# A minibinder for the DUF2357 domain-containing protein of Clostridium estertheticum

Target sequence: MNLEINNKKSNSYTEFYSILNYIYENLMKAINIVLSKPHHELIKDSRVCKYQSLKNTSMDTIKWLEKRPHLLENIDGRNIPTQALQVTKKVTLDTKENRFLKFMLITIIHKIDSFIRTYTSTSWKKNEDIINKLNTMKKAINNKLKTSFLKDVGSDYRNTSMSLVFNDILEGEPPISISWSYIP

Starting binder sequence: MSLSYREALRLFRRMFSDDVLGAIVGAAVLVKFLLAFDPGDDNPRRRRRRARRWRRILRAILRRR

Here is the predicted structure of the unmutated complex.
Amino acid sequence: MNLEINNKKSNSYTEFYSILNYIYENLMKAINIVLSKPHHELIKDSRVCKYQSLKNTSMDTIKWLEKRPHLLENIDGRNIPTQALQVTKKVTLDTKENRFLKFMLITIIHKIDSFIRTYTSTSWKKNEDIINKLNTMKKAINNKLKTSFLKDVGSDYRNTSMSLVFNDILEGEPPISISWSYIP
Amino acid sequence: MSLSYREALRLFRRMFSDDVLGAIVGAAVLVKFLLAFDPGDDNPRRRRRRARRWRRILRAILRRR
């Protein structure tokens, strides 16, 4: 029990802690959902194969052969290609949305470090609960970055989109939107 | 920071989205919150004003949850 007088400075940090915890807990719930059901895209995967091995034909397959008439041979009275372009789709998790999420999580870690550095350099009495909470948050976010598919997602630290995200969210521009053009 | 009550409410509702967009918005809110509470700022009037603003946003959200 703290019998010392409630300090006005202590009261302001109590509200900070409450707000911080609410935002963080909801963020971590959202991250865990995304990690369990990641955003993904289909991308083309093309390779040259023997015609007999071709499993499907696309317009790309036809256009590829049109440029290569020397691959057509007359076999048993029919003109049959010897090779074909096999075009398939494959899934990637390295999407621009996932790249931006990774960038934002790294940014949070940097902002937590900056906050702690400034807080510990003041002459004010330190609230260890705040420091411990921030370090716990940083550790948890780092763990998500290192142990999930996000470790393999591209990262972009160049002057992308952060000011657009801040302007859309923090300047109050109606309607609020998230810019997806953060990737050059 | 000039975040209107309606805009803050829309933002916080987006944080409950199940998609990657919701997670991005939640991360942006956390970054902005950390920027809004500069621990090097010795002006208690500014700190109290910022805390009241965020408290109103939280109260509105909690009444829905």

Every structure and outcome described here came from computational prediction, and none was measured in an experiment.

## 1. Position 19

The first mutant changed D to T at position 19 and ranked about level with the starting design. This residue, early in the binder's second helix, only grazed the target's V34 as either D or T. Removing its charge neither made nor broke a close contact, which probably explains the indifference. The starting sequence remained the working design.

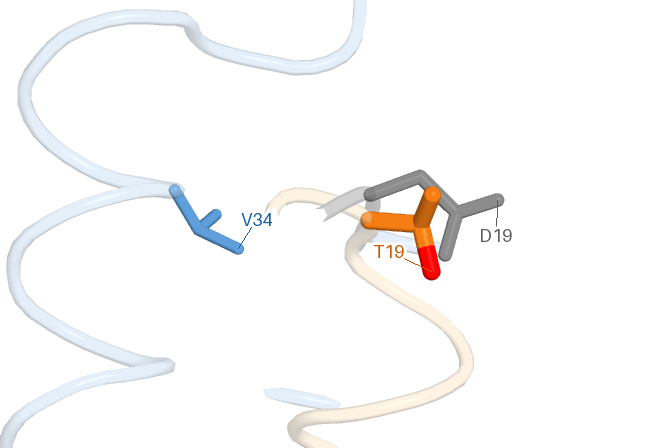
D to T at position 19 near the target's V34, with the old side chain in gray, the new one in orange and target residues in blue. Each close-up shows one of several predicted models, with close polar atoms joined by dashes; the discussion ignores those that don't recur across predictions.

## 2. Positions 23 and 58

Changing A to R at position 23 together with L to F at position 58 was predicted to diminish binding. The binder's A23, in the second helix, had rested against the target's A30 and L101, and R kept only A30. In the third helix, F58 met the same target residues as L58, I19 and Y22. The binder shifted, and its D18 and V20 lost the target's I33 and H39, respectively.

A long, charged side chain seemed a poor match for the small hydrophobic site at position 23, but both substitutions added bulk and either could have caused the loss. Neither was kept.

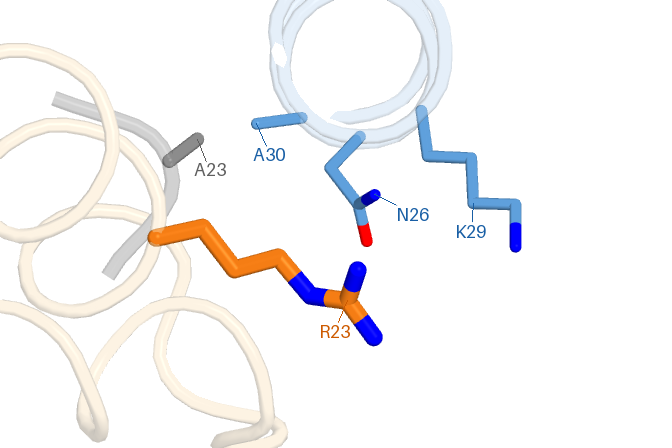
A to R at position 23 beside the target's N26, K29 and A30, with the old binder superposed on the new pose.

## 3. Positions 7 and 33

This mutant combined E to Y at position 7 with F to L at position 33, and it underperformed badly in silico. The model could no longer place the binder reliably, so there were no new contacts to read. The old ones offered a clue: the binder's E7, in the first helix, had no consistent partner, whereas its F33, in the second, lay against the target's F16, I19, L20 and I23. Shrinking an aromatic ring on that hydrophobic patch was the likelier cause, although the pairing left this unproven. The working design was unchanged.

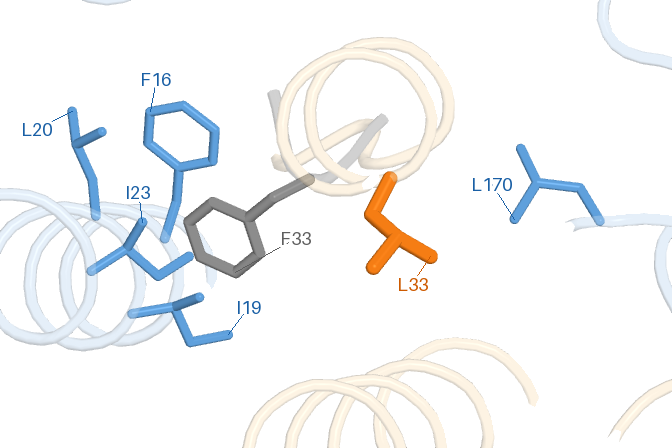
F to L at position 33, with the target's F16, I19, L20, I23 and L170.

## 4. Position 15

Replacing M with R at position 15 gave a large predicted gain. Near the end of the binder's first helix, M15 had touched the target's I23, but in the shifted pose R15 lay against the target's M162. More of that helix became engaged, with the binder's F12 reaching the target's F100 and M162 and its Y5 reaching W180. In exchange, the binder gave up contacts with the target's N26, I33 and H39.

R gained no salt bridge, so the benefit appeared to come from the new seating. Its charged tip may have disfavored the hydrophobic site that M had occupied, while its aliphatic stem could still lie along M162. This mutant became the working design.

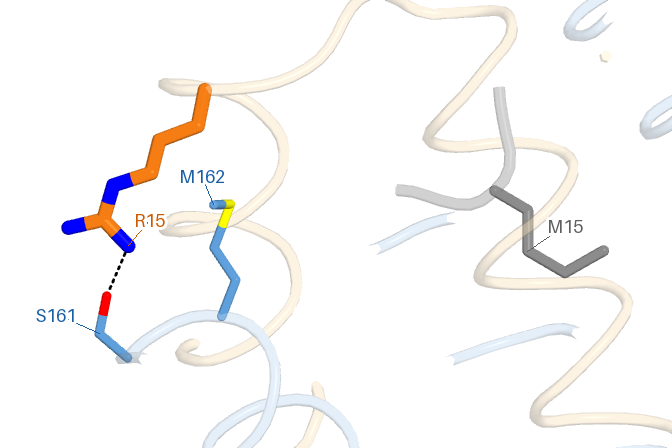
M to R at position 15 next to the target's S161 and M162, with the old binder superposed on the new pose.

## 5. Position 58

On this background, L to F at position 58 alone ranked far worse. Both side chains contacted the target's Y22 and I23, but with F the binder moved. Its L3 came away from the target's V165, and its Y5 and K32 from W180, while its R53 picked up I176. The larger, rigid ring presumably fitted poorly against this target helix and disturbed contacts some distance away. It may also have contributed to the loss in mutant 2. L58 was retained.

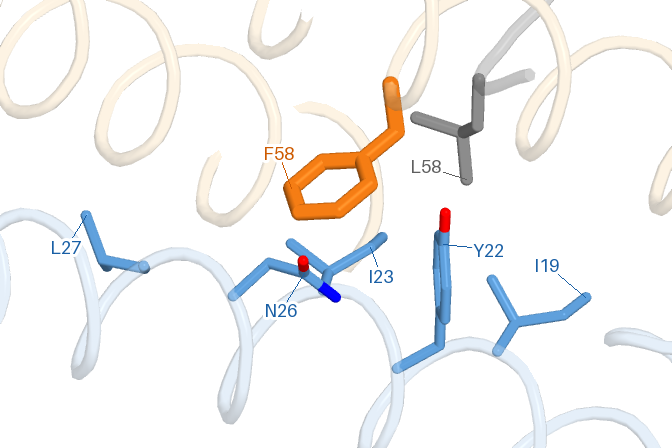
L to F at position 58 against the target's I19, Y22, I23, N26 and L27.

## 6. Position 37

The substitution of F to L at position 37 was expected to reduce affinity sharply. From the loop after the binder's second helix, F37 had reached an aromatic cluster formed by the target's Y13, F16, F115 and Y119. With L the binder adopted a different pose, in which this residue touched the target's F16 and I19 and made a backbone hydrogen bond to K111. L is hydrophobic too, but it lacks the broad, flat face that probably suited those rings. The working design kept F37.

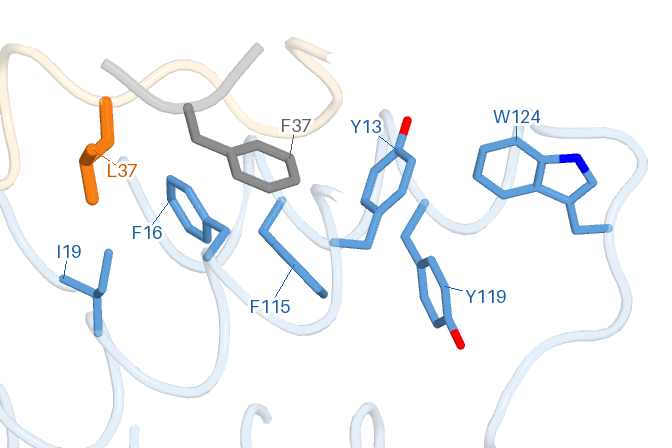
F to L at position 37, with the target's Y13, F16, I19, F115, Y119 and W124.

## 7. Position 27

Changing A to K at position 27 produced a large predicted loss. The binder's A27, midway along the second helix, had been tucked against the target's M104, I108 and F166. K27 lay by the target's N26 and L27 instead, and as the binder shifted, its I24 lost F166 and its V29 lost I23. The original site most likely had neither room for a long side chain nor a partner for its charge. The substitution was discarded.

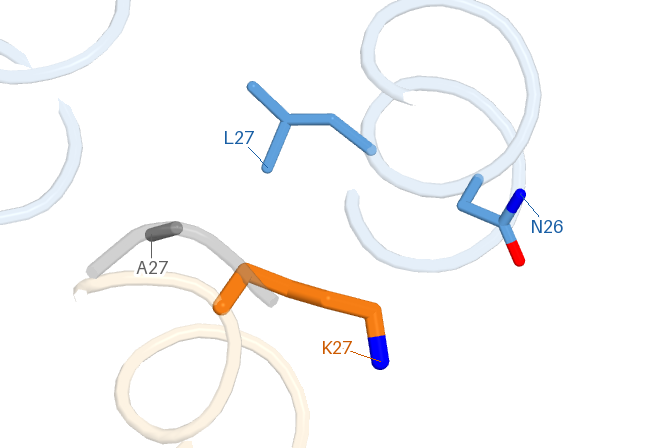
A to K at position 27 near the target's N26 and L27, with the old binder superposed on the new pose.

## 8. Positions 32 and 48

A mutant carrying K to W at position 32 and R to Q at position 48 left predicted binding essentially unchanged. The binder's K32, in the second helix, had hydrogen bonded to the backbone of the target's I169 and G172 and lain against I169 and W180. W32 kept everything but the G172 bond and added the loop residues P174 and P175. In the third helix, R48 had contacted the target's S12 and E15, whereas Q48 only brushed E15. Packing a ring against prolines may have offset those losses, or each change may have mattered little. Neither was carried forward.

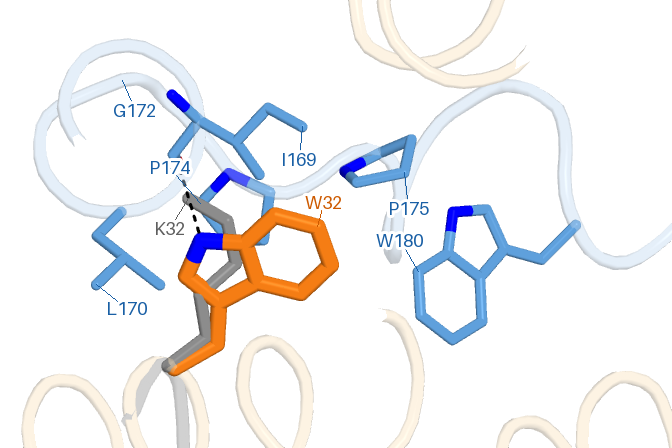
K to W at position 32 among the target's I169, L170, G172, P174, P175 and W180.

## 9. Position 28

Substituting A to Y at position 28 was predicted to boost binding. The binder's A28 had been too short to do more than skim the target's I169, L170 and W180, while Y28 made solid contact with I169 and W180. Although it sat right beside the confined position 27, this position evidently faced space that a ring could fill.

New hydrogen bonds also appeared, from the binder's L3 backbone to the target's D168 and from its S17 to E97. Together these changes seemed to outweigh a few lost contacts, including that of the binder's K32 with the target's W180. Y28 joined R15 in the working design.

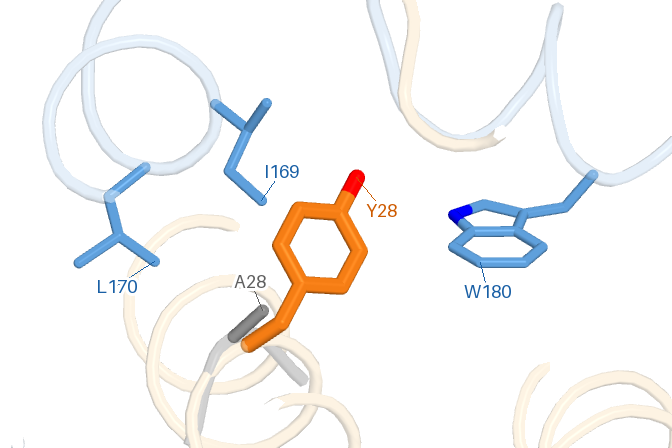
A to Y at position 28 beside the target's I169, L170 and W180.

## 10. Positions 26 and 47

Pairing G to S at position 26 with R to L at position 47 made no appreciable difference to the ranking. In the binder's second helix, S26 met the target's L27 more firmly than G had. In the third, L47 touched the target's S12 but lacked R47's hydrogen bond to that residue's backbone and its contact with Y13.

Meanwhile the binder's F37 lost the target's Y13, F115 and Y119, and its P39 gained Y13, F16 and F115. The aromatic cluster thus stayed largely covered, which may be why the exchange was tolerated. The working design stayed as it was.

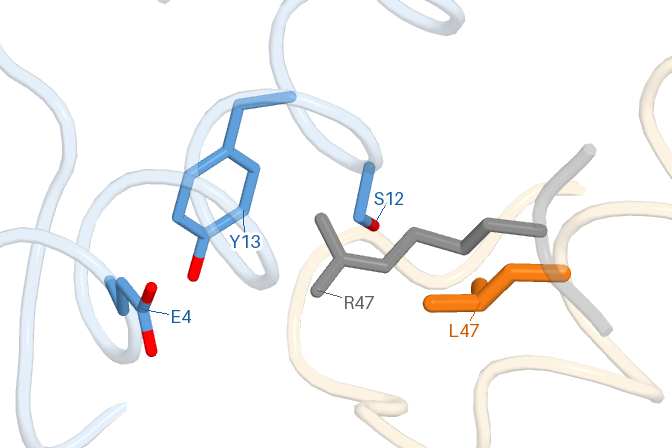
R to L at position 47 near the target's E4, S12 and Y13.

## 11. Position 7

With E to R at position 7 as its only substitution, this mutant performed much like the working design in silico. Neither side chain had a lasting contact with the target, so the reversed charge had no obvious partner to attract or repel. Small rearrangements around the target's P175, I176 and W180 had no evident net effect. This mutant was not adopted.

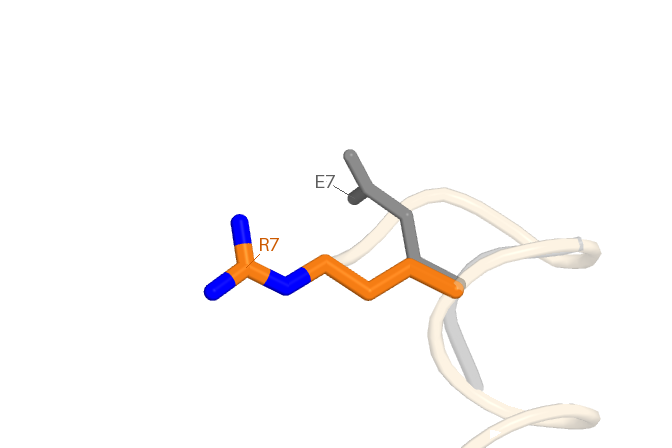
E to R at position 7, with no target residue close enough to be drawn.

## 12. Positions 32 and 37

Changing K to L at position 32 along with F to M at position 37 ranked worse. The binder's K32 had hydrogen bonded to the backbone of the target's I169 and L170. L has no side-chain donor, and it made only glancing contact with the target's P174 and I178. M37 held the target's F16 and F115 but not Y13 or Y119. The pose shifted, breaking the bonds between the binder's S17 and the target's E97, though the binder's R13 gained one to Y182.

The blame could not be divided. Still, the result fitted a preference for a donor at position 32, which K and W both supply, and for a ring at position 37. Both substitutions were dropped.

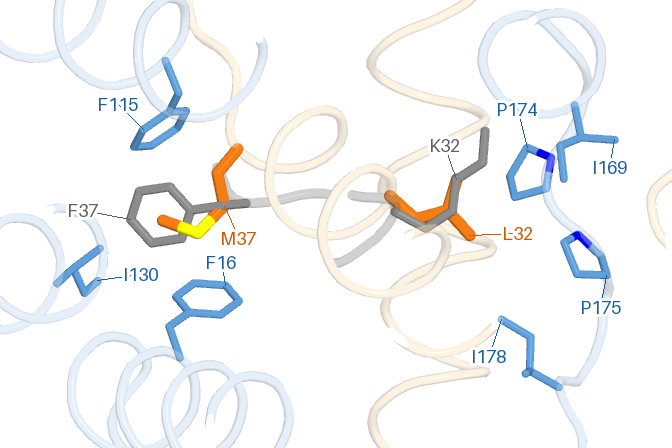
F to M at position 37 and K to L at position 32, with the target's F16, F115, I130, I169, P174, P175 and I178.

## 13. Positions 7 and 62

The combination of E to R at position 7 and L to Y at position 62 was expected to enhance affinity. The binder's R7 again had no regular partner, and since it had been neutral alone in the same background, Y62 probably accounted for the gain. Near the end of the binder's third helix, L62 had touched the target's Y22 and N26, while Y62 touched only N26.

That local change did not explain the improvement. The benefit may have arisen elsewhere, as the binder's R6 hydrogen bonded to the backbone of the target's S179, its Y28 reached P175 and its V29 reached W180. Both substitutions entered the working design.

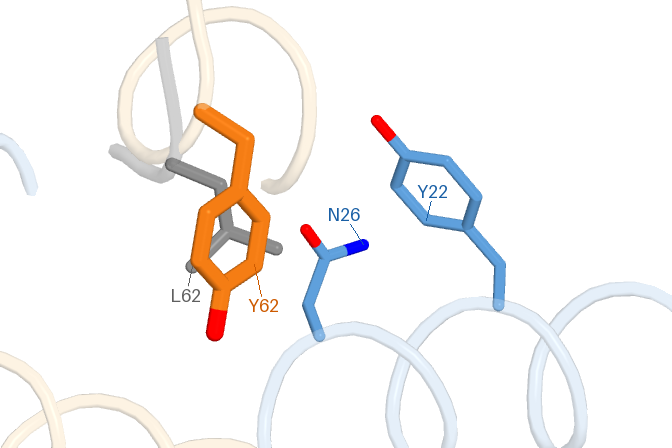
L to Y at position 62 beside the target's Y22 and N26.

## 14. Positions 29 and 57

This mutant changed V to I at position 29 and I to Q at position 57, with neither a predicted gain nor a loss. The binder's I29 kept the target's I23 but lost W180, and in the third helix Q57 touched the target's I176 in place of W180. The binder's Y5 and Y28 also parted from W180. That so much contact with this ring could go without penalty was not explained by the structure, and it argued against treating W180 as indispensable. Neither substitution was kept.

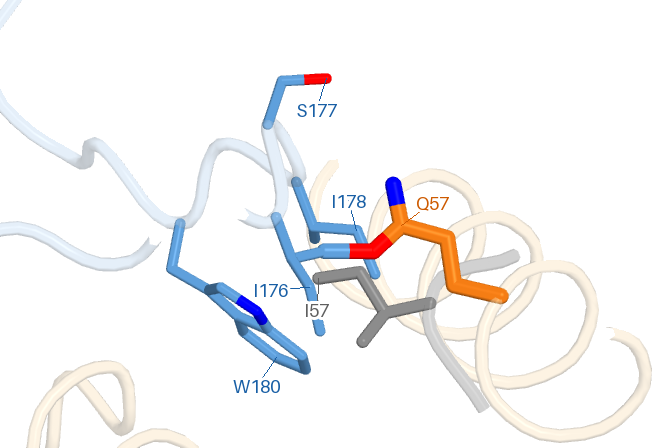
I to Q at position 57 near the target's I176, S177, I178 and W180.

## 15. Positions 20 and 24

Substituting V to D at position 20 and I to V at position 24, both in the second helix, ranked on a par with the working design. The binder's V20 had lain against the target's V34 and E97. In a shifted pose, D20 hydrogen bonded to the target's H39 and touched L101, so finding a polar partner may have compensated for the new charge. The binder's V24 preserved the contacts of I24 with the target's F100, M104 and F166, suggesting that either branched hydrophobic residue could serve. The working design was retained.

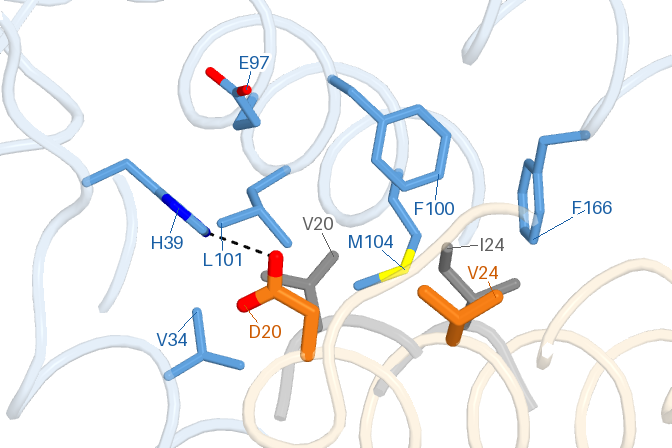
I to V at position 24 and V to D at position 20, with the target's V34, H39, E97, F100, L101, M104 and F166.

## The final design

The best design overall was mutant 13, which carried E to R at position 7, M to R at position 15, A to Y at position 28 and L to Y at position 62. It ranked far better than the starting design, and its interface was predicted with confidence.

Final binder sequence: MSLSYRRALRLFRRRFSDDVLGAIVGAYVLVKFLLAFDPGDDNPRRRRRRARRWRRILRAIYRRR

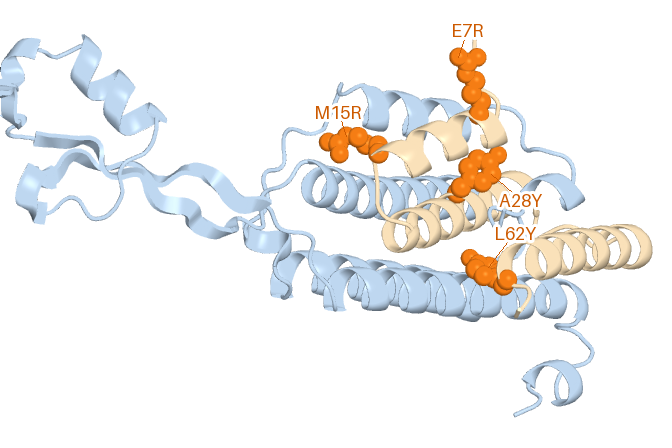
The whole final complex, with the target in pale blue, the binder in pale orange and the side chains that differ from the start as orange spheres.

## What the predictions favor

The predictions favored a largely hydrophobic interface, centered on the binder's second helix, with side chains sized to each site. Position 27 suited a small residue against the target's M104, I108 and F166, position 28 an aromatic ring against I169 and W180, and position 24 a branched hydrophobic residue against F100, M104 and F166. F was preferred at position 37, by the target's F16, and probably at position 33, over F16, I19, L20 and I23. Position 32 appeared to need a hydrogen-bond donor for the target backbone around I169.

On the flanking helices, R at binder position 15 accompanied the pose that brought the binder's F12 onto the target's F100 and M162. L suited position 58 against the target's Y22 and I23, and Y was probably helpful at position 62. Binder positions 7 and 19 tolerated changes of charge.

The changes to avoid, going by the predictions, were a long, charged residue at position 27, a bulkier ring at position 58 and loss of the ring at position 37. On the weaker evidence of paired substitutions, so were R at position 23 and L at position 32 or 33.